Client: My target is a DUF2459 domain-containing protein from Bacillota: MKKHRIYILLTHSGSLLAKCINFYTKEPYTHVSIAFDEELKELYSFGRLRPNNPIIGGFVKEDIKNGTYARFPETRCALYSLDISERQYKRLLRELEKFKRNQQKYRYNLLGLLGVAINYPIERKYNYFCSQFVSSLLKNSGIKLIDKPTALTAPKDFRECRQLNLIYEGKLRNYYLSNHTFNHTLVENN

The starting design is an 88-residue minibinder: MESEEEEEEEEIEEEVEEEVDEIEEKGMKKIMKLIEEGEDEEDDGGDGEDNEKKAILEILSLLFEMVKKVVKIREKAEEEREEEEEEE

Modelled complex:
Amino acid sequence: MKKHRIYILLTHSGSLLAKCINFYTKEPYTHVSIAFDEELKELYSFGRLRPNNPIIGGFVKEDIKNGTYARFPETRCALYSLDISERQYKRLLRELEKFKRNQQKYRYNLLGLLGVAINYPIERKYNYFCSQFVSSLLKNSGIKLIDKPTALTAPKDFRECRQLNLIYEGKLRNYYLSNHTFNHTLVENN
Amino acid sequence: MESEEEEEEEEIEEEVEEEVDEIEEKGMKKIMKLIEEGEDEEDDGGDGEDNEKKAILEILSLLFEMVKKVVKIREKAEEEREEEEEEE
């Protein structure tokens, strides 16, 4: 049977909101995204819809080179892989497509994120925070990693998940520089 | 067809979500000002870490005040549903 590899990316940026979350959680990573390729070109989560506007958040395709992450070049990350069945992968893509088709309806569930801190699940229609989104997407696709309500799931739950295989930890910009731009730098210097 | 109780629960849920939206919108305007001020203070020299900590604490205070209001609204709505079910 054919297996498919997906990726979970945990990050901590220098944004003030990320620092607020880090302050009360004491966790090294404050954000989680799901990717469908090792180069992180198909990377999805809930976050800022526009890099320079921290108010408006929702369902986003994230860009590790530009946009929000360009504003925070010292972003640290932990990248994990998971092998899933073809059936799970097809379901995962169908669930993701529902978010893509309704992108303008989705907003960031900041209240729900704060609800995690007080162990009070706050679910709002079309509203997700990053770990709630990733956990929901996986659960609805038959991928059981975290035994918690999705509205109470935090980035640390993914970091503590033994089914995920760590493949990189360090600065996010160093990950993509080594994979994509390293040859350009060498050619230009020579 | 849905029962009258299901339609009333949907209407209550919609009213709750409208109140929650208003609380969130007002709170986010205040928080946005603090985020803009906090991110601009990187240029102020040696006291930047203390000012950033003050901004973090103010933002956290506003965030948890918002969630406290939302929890009260949701608990009130749940109490109203329970009272209606008991009256039959």

How does it sit?

Consultant: Its second helix lays nonpolar side chains across target L16, C20, F23, Y24, L111 and L114. The first helix sets E17, D21 and E24 against target R124. All structures and outcomes here are computed predictions, not measurements.

Client: Would I regret ordering a candidate with D to A at position 21 and L to R at 63?

Consultant: Probably; predicted binding is far worse, with no reliable pose. Binder D21 normally pairs with target R124, and L63 touches target L110 and L114. Burying a charge among those leucines is a plausible cause.

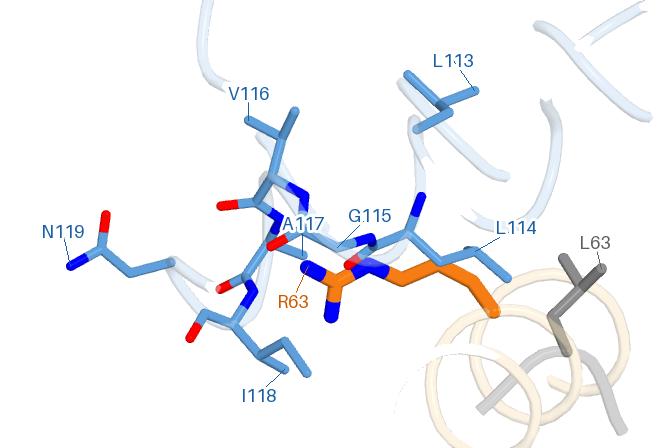
L to R at position 63, overlaid on the earlier pose near target L114 and I118, with the old side chain gray, the new orange and target residues blue. Only one of the repeated predictions is pictured each time, with dashes for its possible hydrogen bonds; the text follows the consensus of the predictions, so the two can differ.

Client: Are E to N at position 52 and V to A at 71 bad news?

Consultant: Yes, predicted binding suffers badly, and placement becomes uncertain. Asparagine cannot keep E52's salt bridge to target K19, and alanine offers target Y120 less surface than valine does. Either could matter.

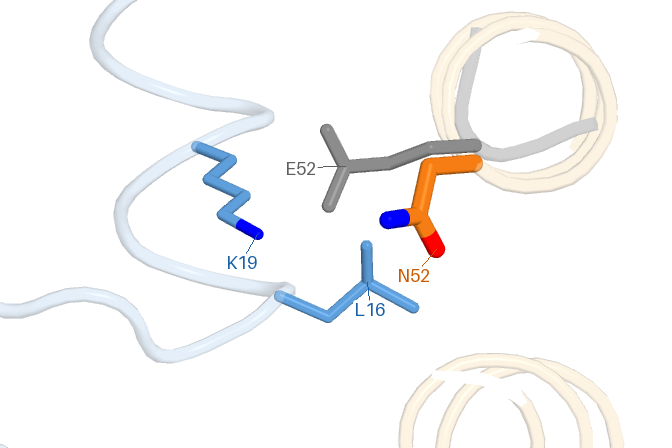
E to N at position 52, with target L16 and K19.

Client: True or false: F to S at position 64 with V to T at 67 outperforms the working design.

Consultant: False, it is predicted to underperform. S64 gives up phenylalanine's contacts with target L114, A117 and I118, while T67 only grazes target L114, where valine packs. A hydroxyl probably suits that greasy patch poorly.

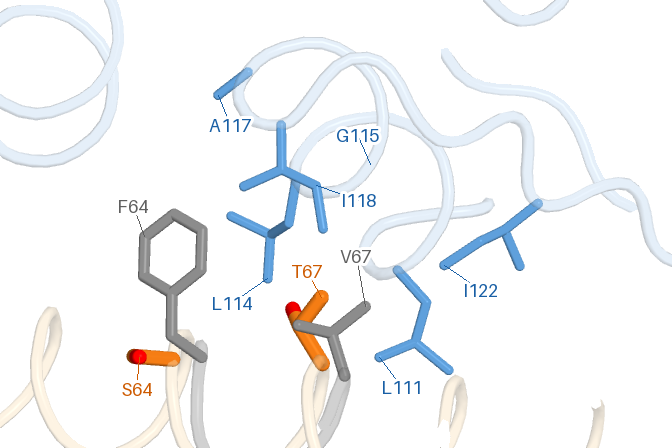
F to S at position 64 and V to T at 67, with target L114, A117 and I118.

Client: My colleague thinks V to L at position 20 with R to V at 74 weakens binding. Is that so?

Consultant: Yes, greatly, in the prediction, and no dependable pose emerges. Binder V20 rests against target R124, and R74 hydrogen-bonds to the backbone of target E123, which valine's side chain cannot do.

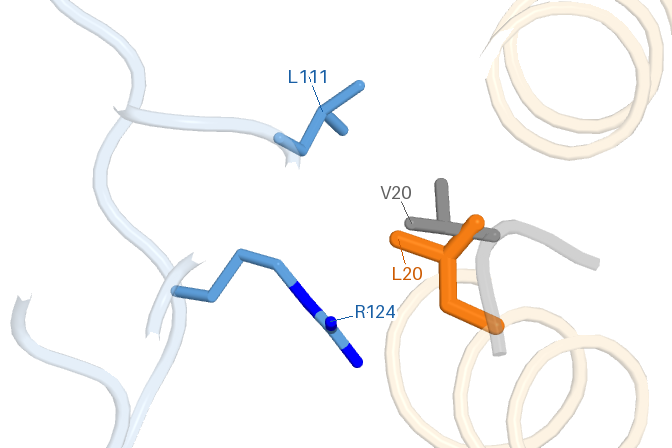
V to L at position 20, with target L111 and R124.

Client: Would I regret L to M at position 60 with V to A at 71?

Consultant: Probably; modelled binding falls sharply. M60 keeps target Y24 but loses C20 and F23, and A71 lets go of target Y120. Both candidates with A71 fare badly, which casts suspicion on it without isolating it.

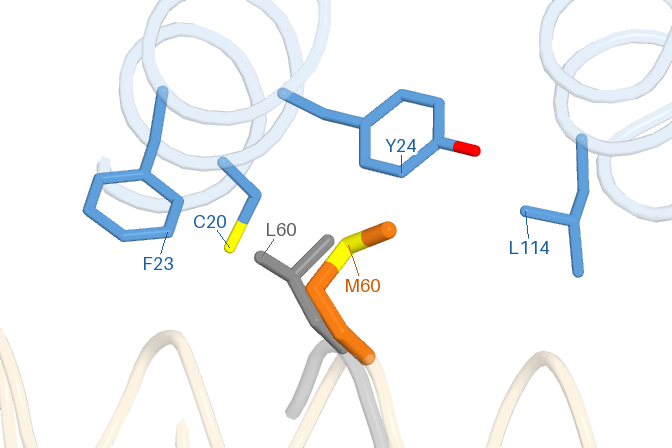
L to M at position 60, with target C20, F23 and Y24.

Client: Do V to S at position 67 and V to E at 71 spell trouble?

Consultant: Yes, predicted binding is far weaker, without a trustworthy pose. These valines cover target L114 and Y120, and polar replacements probably pay for shedding water while gaining little packing.

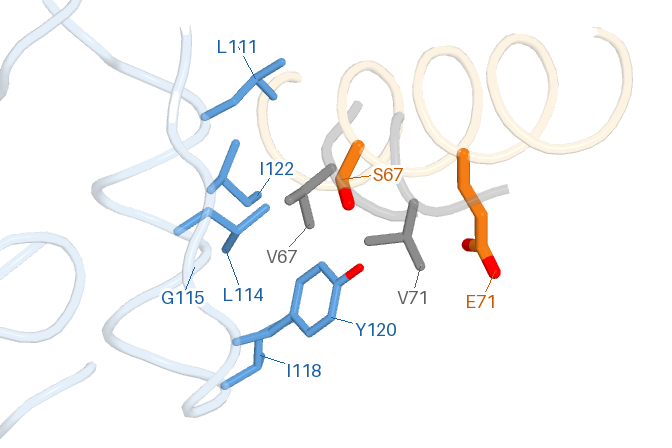
V to S at position 67 and V to E at 71, with target L114, I118 and Y120.

Client: True or false: E to Y at position 17 with R to N at 74 beats the working design.

Consultant: False, it is predicted to trail badly. Y17 trades the salt bridge to target R124 for a brush with target K125. N74 loses the bond to target E123 and only skims target Y120, so arginine's reach may matter.

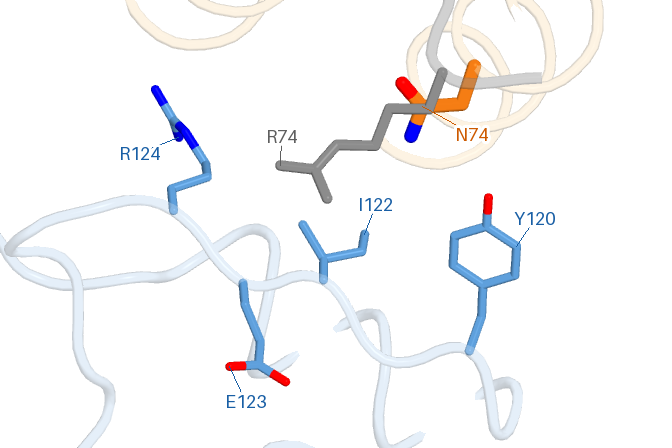
R to N at position 74, with target Y120, E123 and R124.

Client: Is my colleague right that D to Y at position 21 with I to V at 35 binds more poorly?

Consultant: No, predicted binding is comparable. Y21 leaves target R124, and V35 keeps target L16 but loses P54. That salt bridge looks dispensable, perhaps because other binder acids remain nearby.

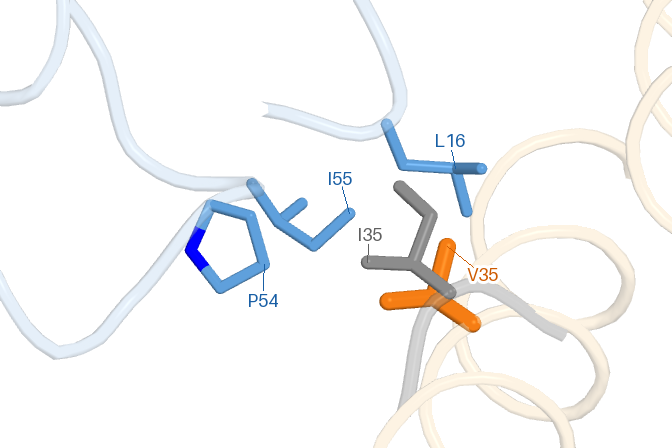
I to V at position 35, with target L16, P54 and I55.

Client: Would I regret E to M at position 24 with I to V at 59?

Consultant: Probably; computed binding gets worse. M24 swaps a salt bridge to target R124 for packing against target L110 and L111. The shorter V59 keeps target C20 but loses L16. The new packing apparently cannot cover the losses.

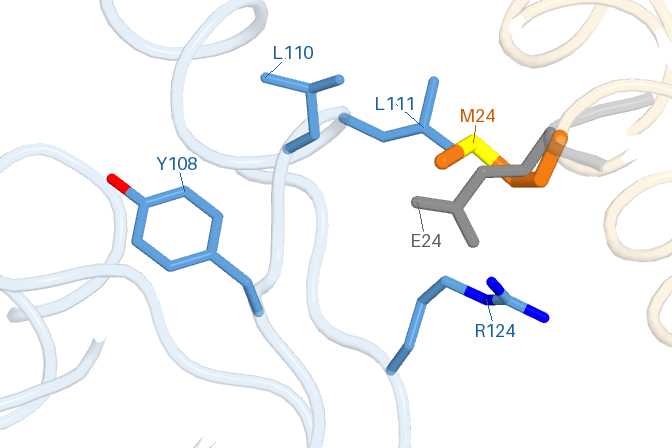
E to M at position 24, with target L110, L111 and R124.

Client: Are L to V at position 34 and V to N at 67 bad news?

Consultant: Yes, predicted binding drops steeply, leaving no credible pose. Binder L34 hardly reaches target L16, so I suspect N67, another polar group facing target L114.

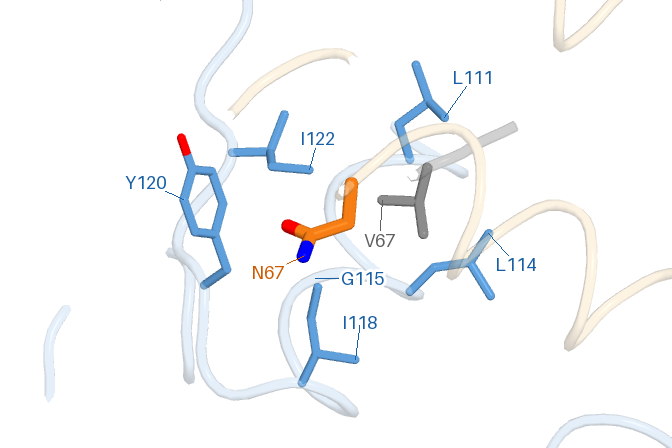
V to N at position 67, overlaid on the earlier pose near target L111, L114 and I118.

Client: True or false: M to V at position 28 with G to Y at 38 outperforms the working design.

Consultant: True, it is predicted to, and it becomes the working design. V28 keeps target I55 but releases L110, while Y38 lies against target L16, which glycine scarcely touches. Covering that leucine may help, though neither substitution is tested alone.

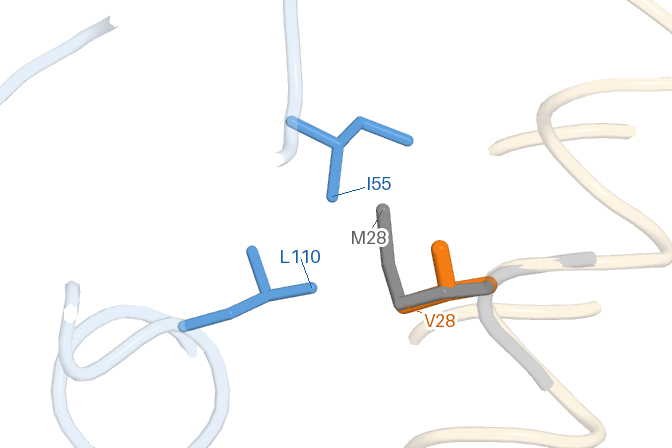
M to V at position 28, with target I55 and L110.

Client: My colleague expects weaker binding from D to A at position 21 with D to A at 43. Do you?

Consultant: No, predicted binding is about equal. A21 loses the salt bridge to target R124, and position 43 has no stable contact either way. Tolerance of A21 here points to R63 as the first candidate's problem.

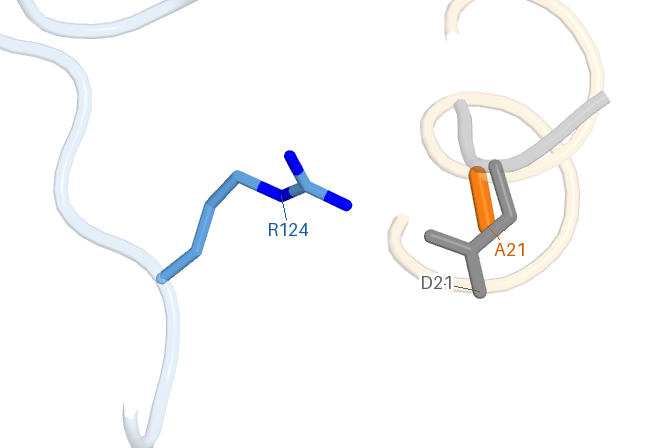
D to A at position 21, with target R124.

Client: Would I regret I to E at position 35 with I to M at 56?

Consultant: Probably; predicted binding declines. Binder M56 keeps isoleucine's contacts with target K19, C20 and F23. Position 35 shifts from target P54 to L16, setting a charge against a leucine, which is the likelier cost.

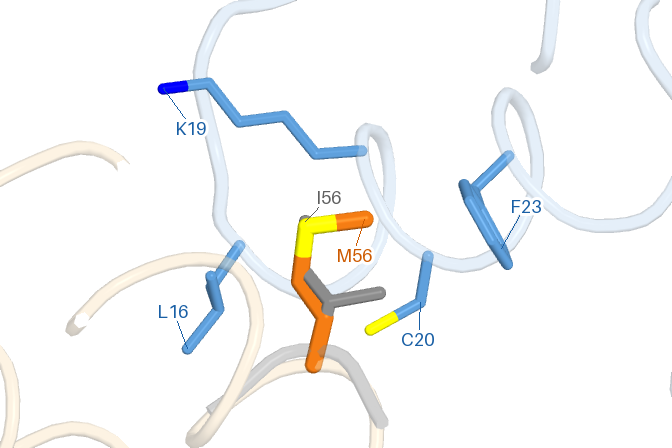
I to M at position 56, with target K19, C20 and F23.

Client: Do L to F at position 63 and F to D at 64 spell trouble?

Consultant: No, predicted binding rises, and this is the new working design. F63 keeps target L110 and L114 and adds C20, I21 and Y24, spanning both nonpolar patches. D64 surrenders target A117 and I118 and only grazes Y24. Binder E24 also gains a backbone hydrogen bond to target L110. The ring at 63 probably drives the gain, though the substitutions come together.

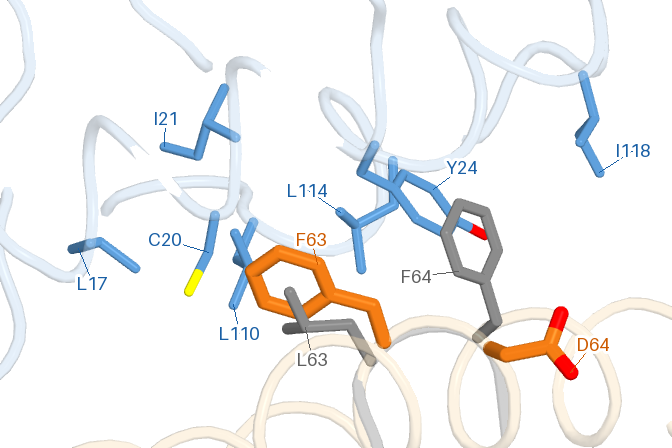
L to F at position 63 and F to D at 64, with target C20, I21, Y24, L110 and L114.

Client: True or false: V to L at position 67 with E to K at 75 beats the working design.

Consultant: False, the two are predicted to tie, so neither substitution stays. L67 keeps target L114 and I118 and adds Y24; K75 just brushes target Y120. Position 67 seems to need nonpolar character more than one exact size.

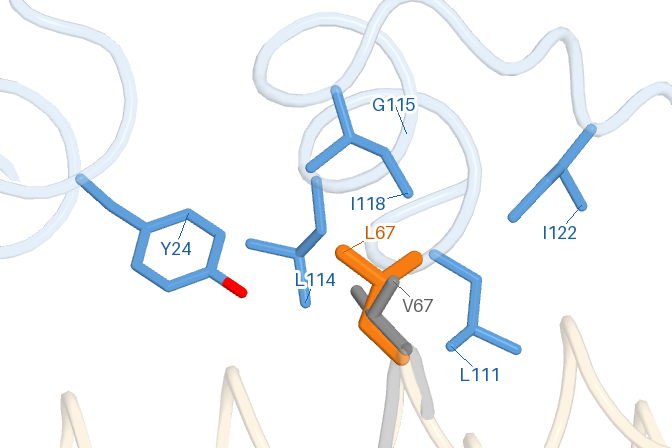
V to L at position 67, with target Y24, L114 and I118.

Client: Is my colleague right that E to I at position 24 with L to S at 60 binds more poorly?

Consultant: Yes, according to the prediction. I24 still touches target L111 and R124, but forfeits the salt bridge and the hydrogen bonds to the backbone of target L110 and L111. S60 retains only target F23, losing C20 and Y24. Both losses could contribute.

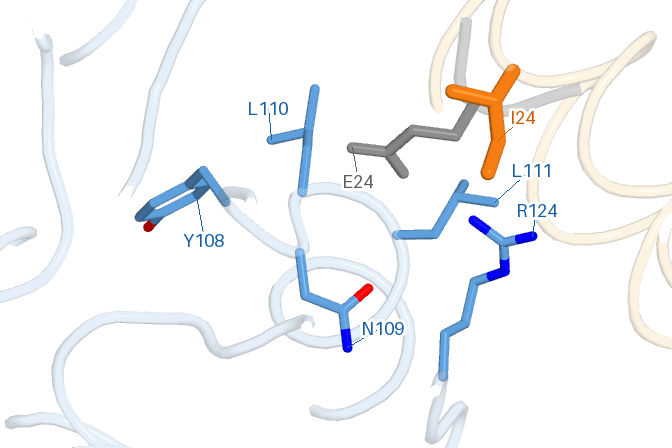
E to I at position 24, with target L110, L111 and R124.

Client: Would I regret V to L at position 20 with M to Q at 32?

Consultant: Not really; predicted binding is essentially unchanged, and the working design stays. L20 keeps target R124 and adds L111, while Q32 leaves target P54. Tolerance of L20 suggests that V74 causes their earlier joint failure. Yet R74's bond to target E123 disappears here too, so that bond alone cannot explain it.

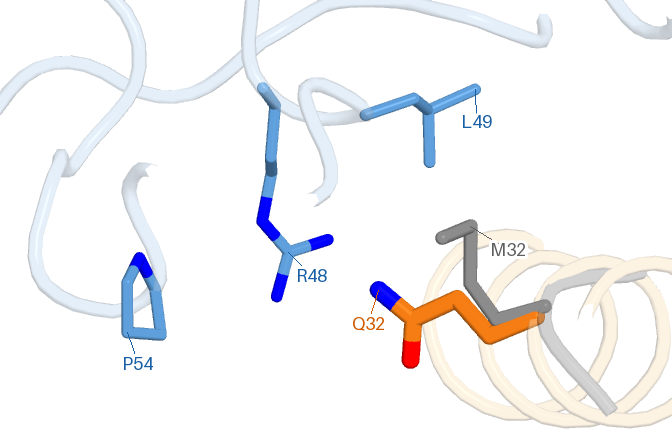
M to Q at position 32, with target R48, L49 and P54.

Client: Are I to W at position 23 and I to M at 31 bad news?

Consultant: Yes, predicted binding suffers. M31 settles more closely against target L17 and L110, but W23 loses target L111, and binder F63 loses target I21. The bulkier residues may disturb the neighbouring fit.

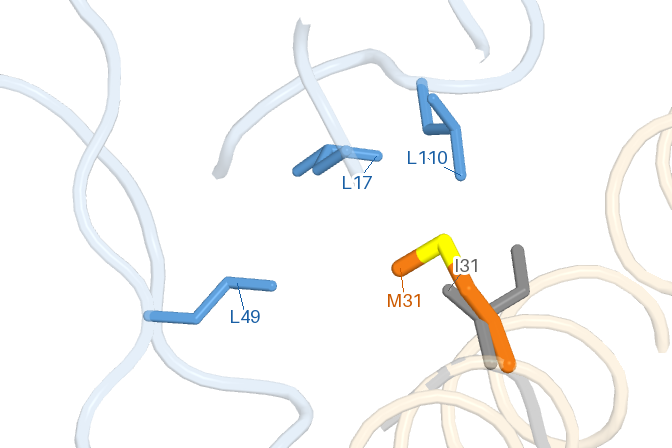
I to M at position 31, with target L17, L49 and L110.

Client: Which design comes out best?

Consultant: The one with M to V at position 28, G to Y at 38, L to F at 63 and F to D at 64. It is predicted to bind far better than the start, with a confidently modelled interface: MESEEEEEEEEIEEEVEEEVDEIEEKGVKKIMKLIEEYEDEEDDGGDGEDNEKKAILEILSLFDEMVKKVVKIREKAEEEREEEEEEE

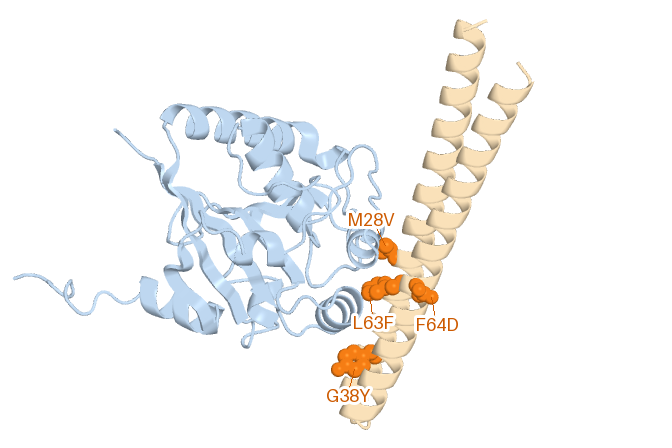
The final complex, target pale blue and binder pale orange, with side chains that differ from the start as orange spheres.

Client: So what does this target want?

Consultant: The predictions favor a continuous nonpolar face. Binder I56, I59 and L60 cover the patch around target C20, an aromatic at 63 bridges to target L110 and L114, and Y38 covers target L16. Valine or leucine suits binder position 67, and V71 meets target Y120. Among polar residues, they favor binder E24, engaging target R124 and the backbone of L110 and L111, and the long R74 along target Y120 to E123. Binder positions 21 and 64 look more forgiving.

They disfavor charge at binder positions 35, 63 and 71, polar residues at 67, shorter side chains at 59, 60, 71 and 74, and tryptophan at 23. Every substitution comes paired with another, so these single-position preferences remain inferences.